Scientist: An alanine, offering only a methyl group, lies at the heart of the site on this bacterial DUF302 domain-containing protein.
The target sequence is MTSYAIKAEVKTSFVQAVAATKAALATEGFGILTEIDVQATMKAKLGKDMLPYVILGACNPPHAFNVISAEPDIGLMLPCNVIVYERPDAAVVVAAINPEVAMQPAGNDELRPAAAIVRQRLERVVRAVEGTGVRKGQNG
The starting minibinder is NEEKFSKEELESIVRVVFAAIEARSEEEGEDDEDFSEVVIEAVRNVLAQFDFDEENLDKFMELFFEVLEERRRQ

Folding the sequences together gives this model.
Amino acid sequence: MTSYAIKAEVKTSFVQAVAATKAALATEGFGILTEIDVQATMKAKLGKDMLPYVILGACNPPHAFNVISAEPDIGLMLPCNVIVYERPDAAVVVAAINPEVAMQPAGNDELRPAAAIVRQRLERVVRAVEGTGVRKGQNG
Amino acid sequence: NEEKFSKEELESIVRVVFAAIEARSEEEGEDDEDFSEVVIEAVRNVLAQFDFDEENLDKFMELFFEVLEERRRQ
């Protein structure tokens, strides 16, 4: 796990992981403002094949309002991107931006409490999606 | 545009809803009114995130209540 990414492998299909990710984001107060189907885009624009890869631009409106009010240029680091992709070994990955890292270049300490709260919310999102691949009591 | 989800996708969505309910219930205790509000909020937020057609909404609700029953029996 890198310092800029909150990530996990998920033992579900890509389409299941995308659905779970959108649901987990909703439960944490994030709407989806953008959705980029990178696989389809690369096929359409370059004629190149690649494995499934989606970028979700997630927005928590109270958070966005607070950080933009404190640092108008912080919009360059928004919305919070969350990605889901499939690796060549068939593993599916969900990863969210760590907003504490993403907002650090602004050098504005007023952003630190808000970034920490959103980091915790995105951590819960990633853990919830990871948990959909681990079914307690499934052994039967 | 309404999206059509497979049963497996709906199961994943339902599992996330219950994870959120459980996390909030542990933080707020055992008050039944607080639990009902946690459930309603979680379900409302998820339904707003997805553009379920009528068939998918019915299947989502069936799966939701199936999981609810399983957890009550534990």
How do they meet?

Colleague: That alanine is target A23, surrounded by binder I13 and V16 from the first helix, V46 from the second and F50 from the following loop. All structures and effects on binding here come from computation, not experiment. Each step mutates the parent, the best binder so far.

Scientist: Would V46L with F50V likely compromise the binder's hold?

Colleague: Yes, severely, the model predicts. In the parent both residues touch target A23, and F50 also meets K22. The variant cannot be placed reliably, perhaps because enlarging one side chain and shrinking the other spoils their shared fit.

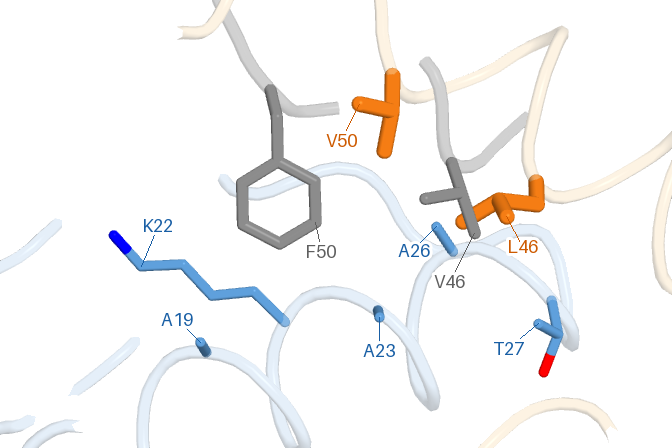
V46L and F50V near target K22 and A23, with old side chains gray, new ones orange and target residues blue. Dashes in these pictures mark polar contacts in a single prediction; a bond that most other predictions lack is treated as absent in the text.

Scientist: Is it true that Q49E with F50L would leave binding unaffected?

Colleague: Yes, essentially, as predicted, so the parent stays. Q49, on the second helix, hydrogen-bonds to the backbone of target K22 and F30. Glutamate loses those bonds but touches target A26 and G31, while leucine preserves the phenylalanine's contacts.

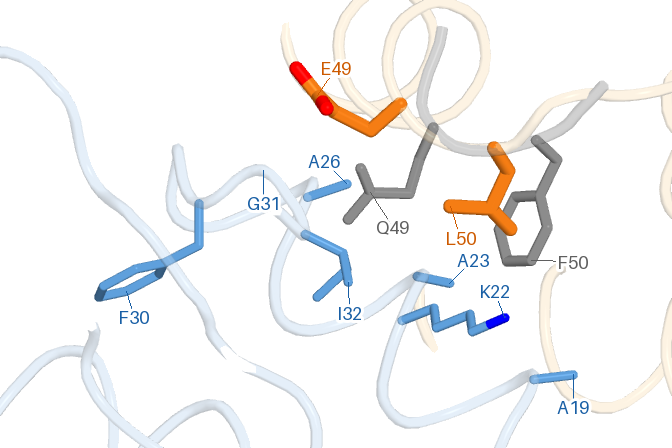
Q49E and F50L near target K22, A23, A26 and G31.

Scientist: Do E8R and Q49N favour or disfavour binding?

Colleague: They strongly disfavour predicted binding, and no dependable complex emerges. E8, on the first helix, normally makes a backbone hydrogen bond with target Q16. Reversing its charge could matter, as could shortening Q49.

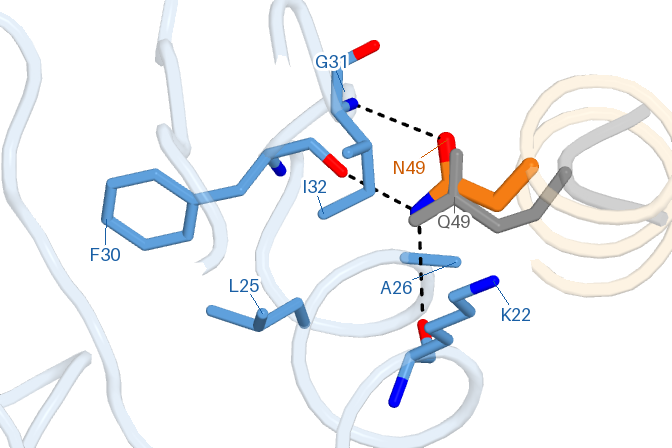
Q49N near target K22, A26 and F30.

Scientist: Would A20L with F50Y weaken the hold?

Colleague: Yes, the expected loss is large. Binder A20, on the first helix, rests against target T27, and tyrosine adds a hydroxyl to the ring beside target A23. The variant's position is too uncertain to reveal which mutation hurts.

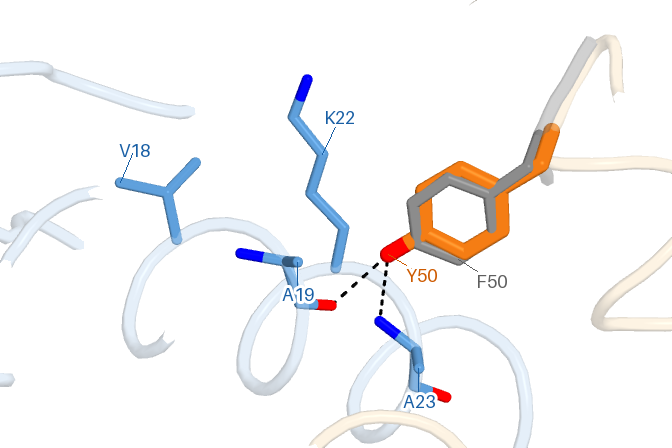
F50Y near target A19, K22 and A23.

Scientist: Would F50L with D53T leave binding unchanged?

Colleague: No, computed binding drops. L50 keeps target K22 and A23, and loop position 53 makes no lasting contact either way. However, V46 leaves target A23 and Q49 loses its backbone bonds, which may explain the drop.

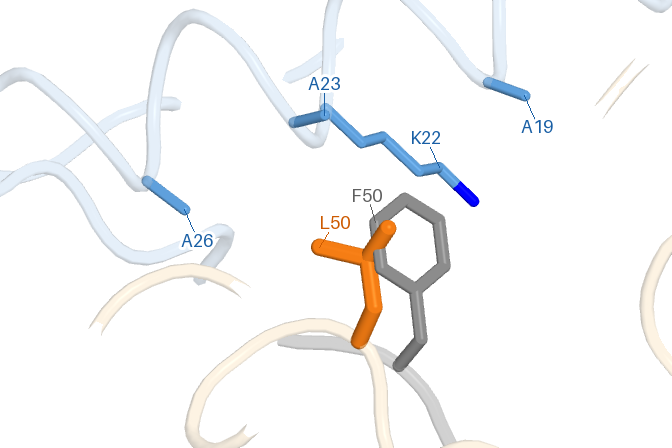
F50L beside target K22 and A23.

Scientist: Which way do S12A and F50L move binding?

Colleague: Downward, in the prediction. On the first helix, A12 sits more firmly against target Q16 than serine does, and binder E3 gains a salt bridge to K22. But L50 retains only target A23, V46 loses it, and E8 and Q49 give up hydrogen bonds.

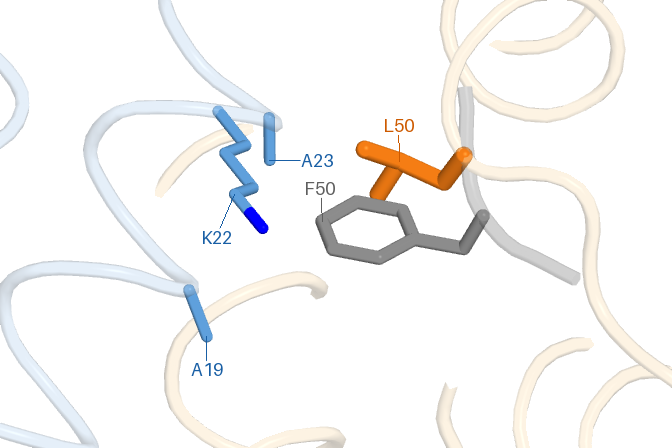
F50L near target A19, K22 and A23.

Scientist: Are E8V and V46E likely to compromise the hold?

Colleague: Yes, greatly, by the model, which finds no trustworthy arrangement. Valine replaces the glutamate beside target Q16, while a charge replaces the valine against target A23. Burying a carboxylate by a methyl group is plausibly costly.

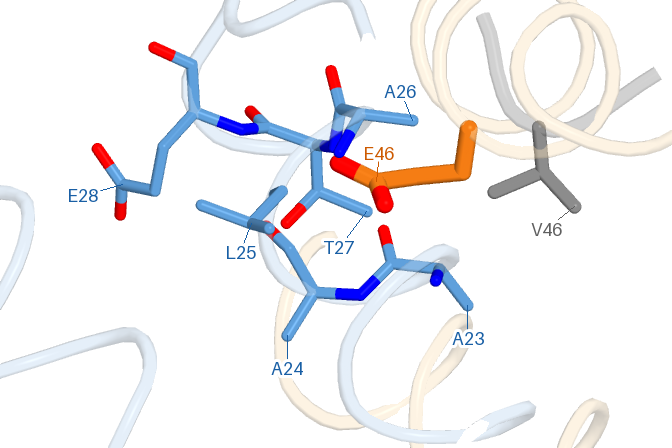
V46E, laid onto the parent's pose, near target A23, A26 and T27.

Scientist: Is binding indifferent to E3A with V16Y?

Colleague: No, it is predicted to fall sharply, with no settled binding position. E3, in the opening loop, only grazes target K22. V16 nestles among target A20, A23 and A24, so a crowded tyrosine is my stronger suspect.

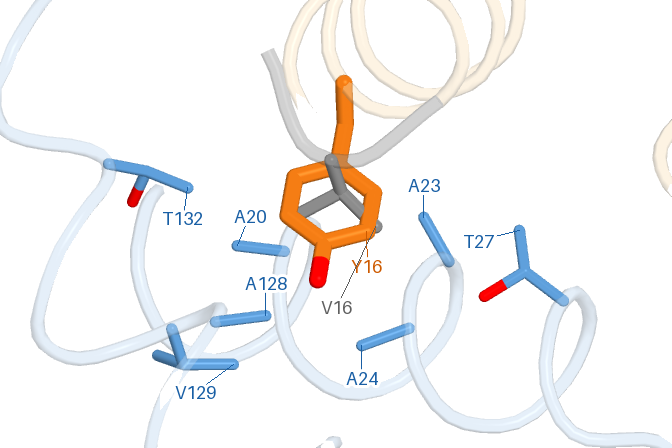
V16Y near target A20, A23 and A24.

Scientist: Comment on whether S12N with V46N favours binding.

Colleague: The pair disfavours modelled binding, and the binder sits differently. N12, like serine, only brushes the target. N46 leaves target A23 and bonds to the backbone of K22 and F30, as Q49 does in the parent. Those bonds apparently cannot compensate for the rearrangement.

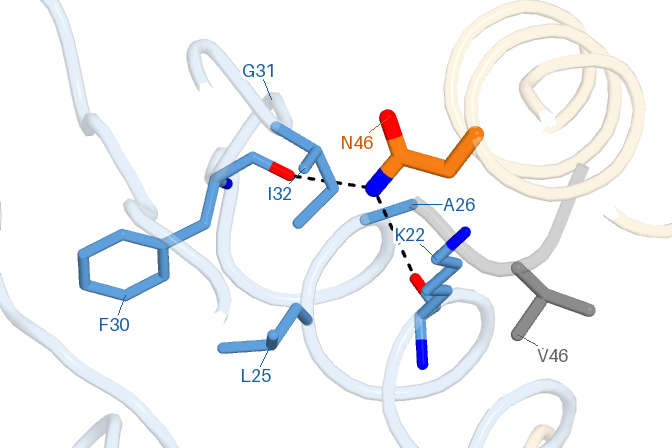
V46N near target K22, A26 and F30, with the old binder laid onto the new pose.

Scientist: Would V16W with F50E loosen the hold?

Colleague: Yes, drastically, according to the prediction, and the placement is unreliable. Both parent residues cover target A23. Tryptophan may be too bulky there, and glutamate removes a nonpolar surface.

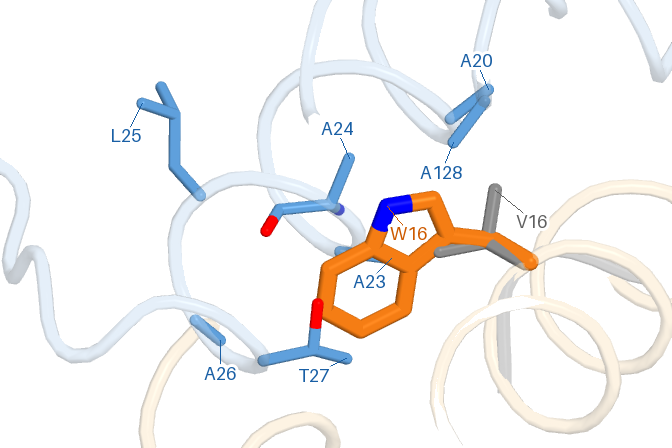
V16W, laid onto the parent's pose, near target A20, A23 and A24.

Scientist: Would E8D with Q49E make no difference?

Colleague: No, expected binding declines. D8 still touches target Q16 but loses the hydrogen bond. E49 trades its bonds to target K22 and F30 for one to the I32 backbone. With new contacts elsewhere too, the cause is unclear.

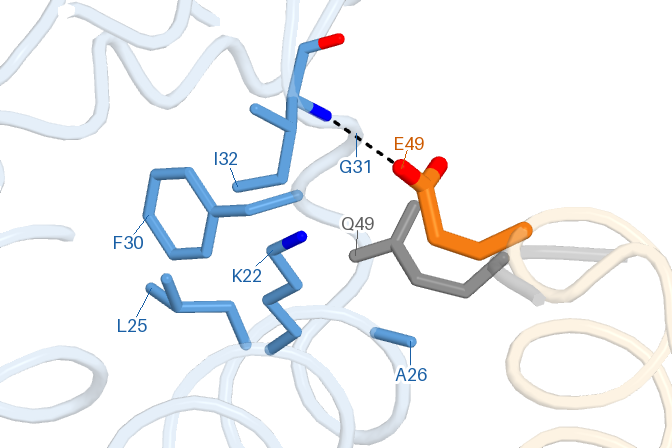
Q49E near target A26, G31 and I32.

Scientist: Do A23L and F50L help or hinder binding?

Colleague: They help predicted binding, and this becomes the parent. Binder A23, on the first helix, has no stable contact, whereas leucine reaches target R127 and A128. L50 keeps target K22 and A23, and V16 gains V129 and T132, though Q49's backbone bonds and V46's contact go. F50L brings no gain in its earlier pairings, so I suspect the added nonpolar coverage from L23.

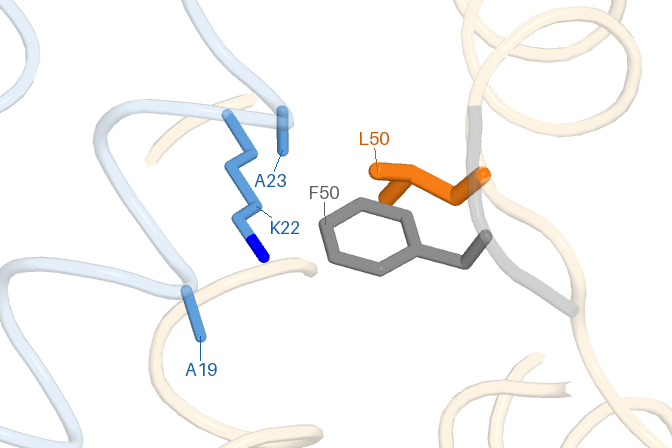
F50L beside target A19, K22 and A23.

Scientist: Would F5L with A20S compromise this parent's hold?

Colleague: Yes, the computed hold weakens. In the opening loop, F5 touches target A19, but leucine loses it. S20 replaces a nonpolar contact with target T27 by a hydrogen bond, which may not repay the cost of shedding water.

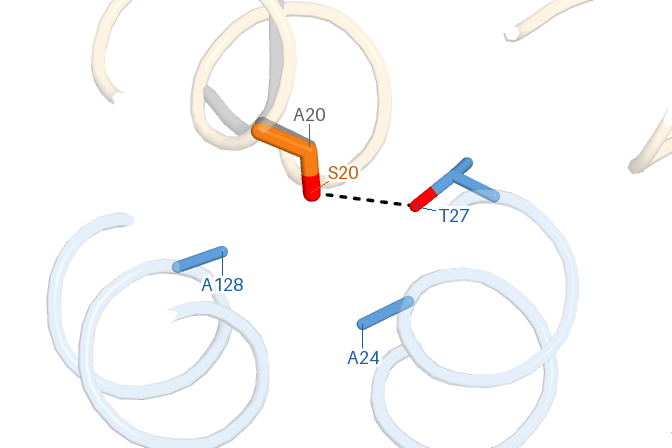
A20S beside target A24 and T27.

Scientist: Is it true that A20Y with Q74I leaves binding unaffected?

Colleague: Yes, essentially, in the model, so neither is kept. Y20 retains target T27 and adds a hydrogen bond to E28, while the binder's last residue stays uninvolved. Position 20 evidently has room for a ring, but extra contacts need not bring a gain.

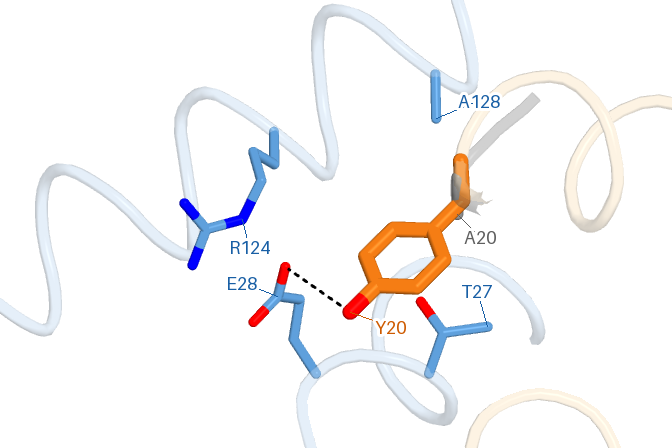
A20Y beside target T27 and E28.

Scientist: Do E27D and A42F favour or disfavour binding?

Colleague: They favour predicted binding, and both enter the parent. On the first helix, D27 preserves the glutamate's salt bridge to target R124. On the second, F42 lies against target T27, which alanine only skims. The ring plausibly fills a gap, though neither mutation is tested alone.

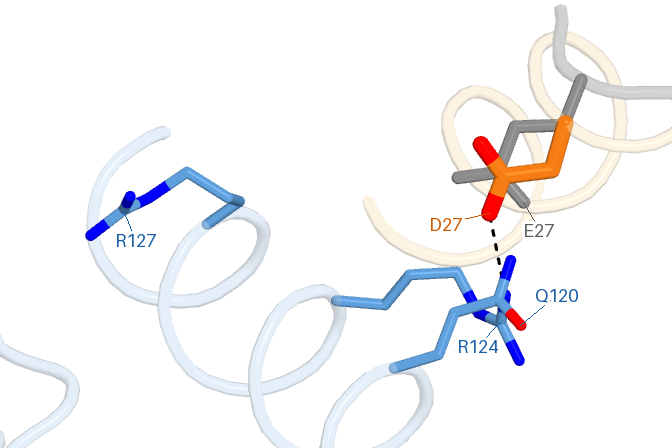
E27D near target Q120, R124 and R127.

Scientist: Would S12A with R24M undermine the hold?

Colleague: Yes, the predicted loss is large. Position 12 touches target Q16 either way, and position 24, on the first helix, has no persistent contact. Q49 loses target G31, but that hardly explains so much.

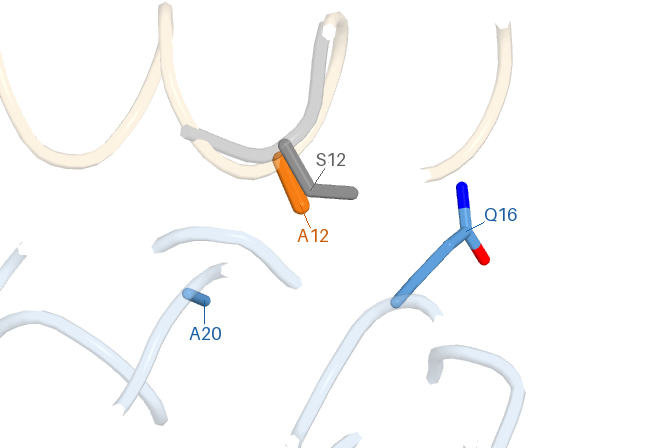
S12A beside target Q16 and A20.

Scientist: Would F42G with Q49E leave binding as it is?

Colleague: No, modelled binding plunges. Glycine scarcely reaches target T27, binder A20 loses it too, and E49 lacks glutamine's contact with target F30. Removing the ring probably uncovers T27, and glycine may also destabilise the helix.

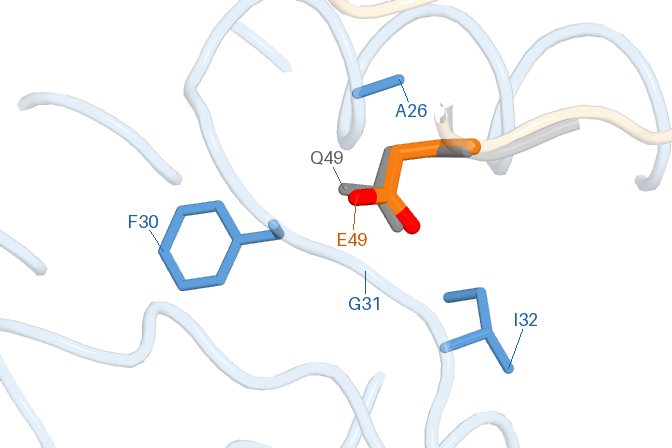
Q49E near target A26, F30 and G31.

Scientist: Comment on the effect of F42W with V46T on binding.

Colleague: They strongly disfavour it, in the prediction. W42 still meets target T27, but T46 moves from target A23 to A26 and T27, and Q49 loses G31. The larger ring or the new hydroxyl may disturb the second helix's seating.

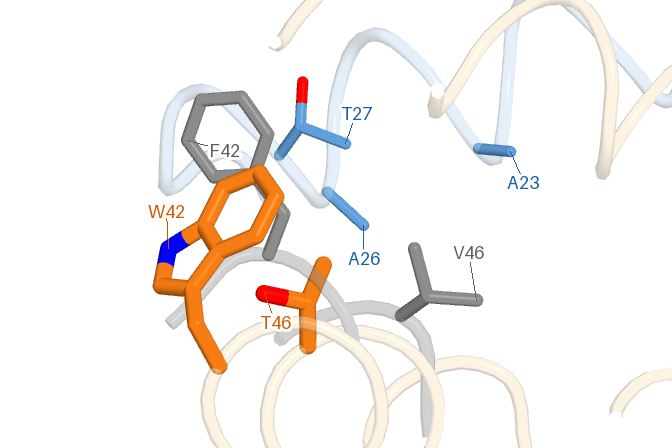
V46T and F42W near target A23, A26 and T27.

Scientist: Which design is best overall?

Colleague: The one carrying A23L, E27D, A42F and F50L, predicted to bind far better than the start.
Its sequence is NEEKFSKEELESIVRVVFAAIELRSEDEGEDDEDFSEVVIEFVRNVLAQLDFDEENLDKFMELFFEVLEERRRQ

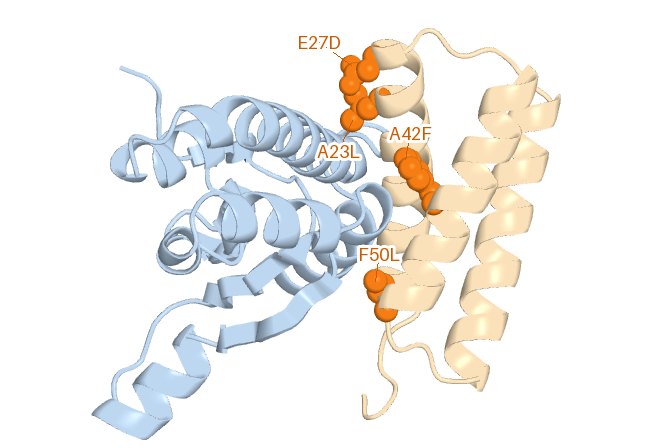
The final complex, with the target pale blue, the binder pale orange and side chains differing from the start as orange spheres.

Scientist: What does this target want from a binder?

Colleague: The predictions favour close nonpolar cover for its alanine-rich helices. Binder I13, V16, V46 and L50 surround target A23, and V16 also reaches A128, V129 and T132. Around that core, they favour leucine at binder position 23 against target R127 and A128, phenylalanine at 42 against T27, and an acid at 27 facing R124. Binder F5 covers target A19, and Q49 lies along A26, F30 and G31.

Because the mutations come in pairs, the cautions are inferences. The predictions argue against aromatics at binder position 16, replacing V46, polar groups at 50, and glycine or tryptophan at 42. They also favour keeping E8, S12 and R24, and give little reason to trade a snug nonpolar contact for a hydrogen bond.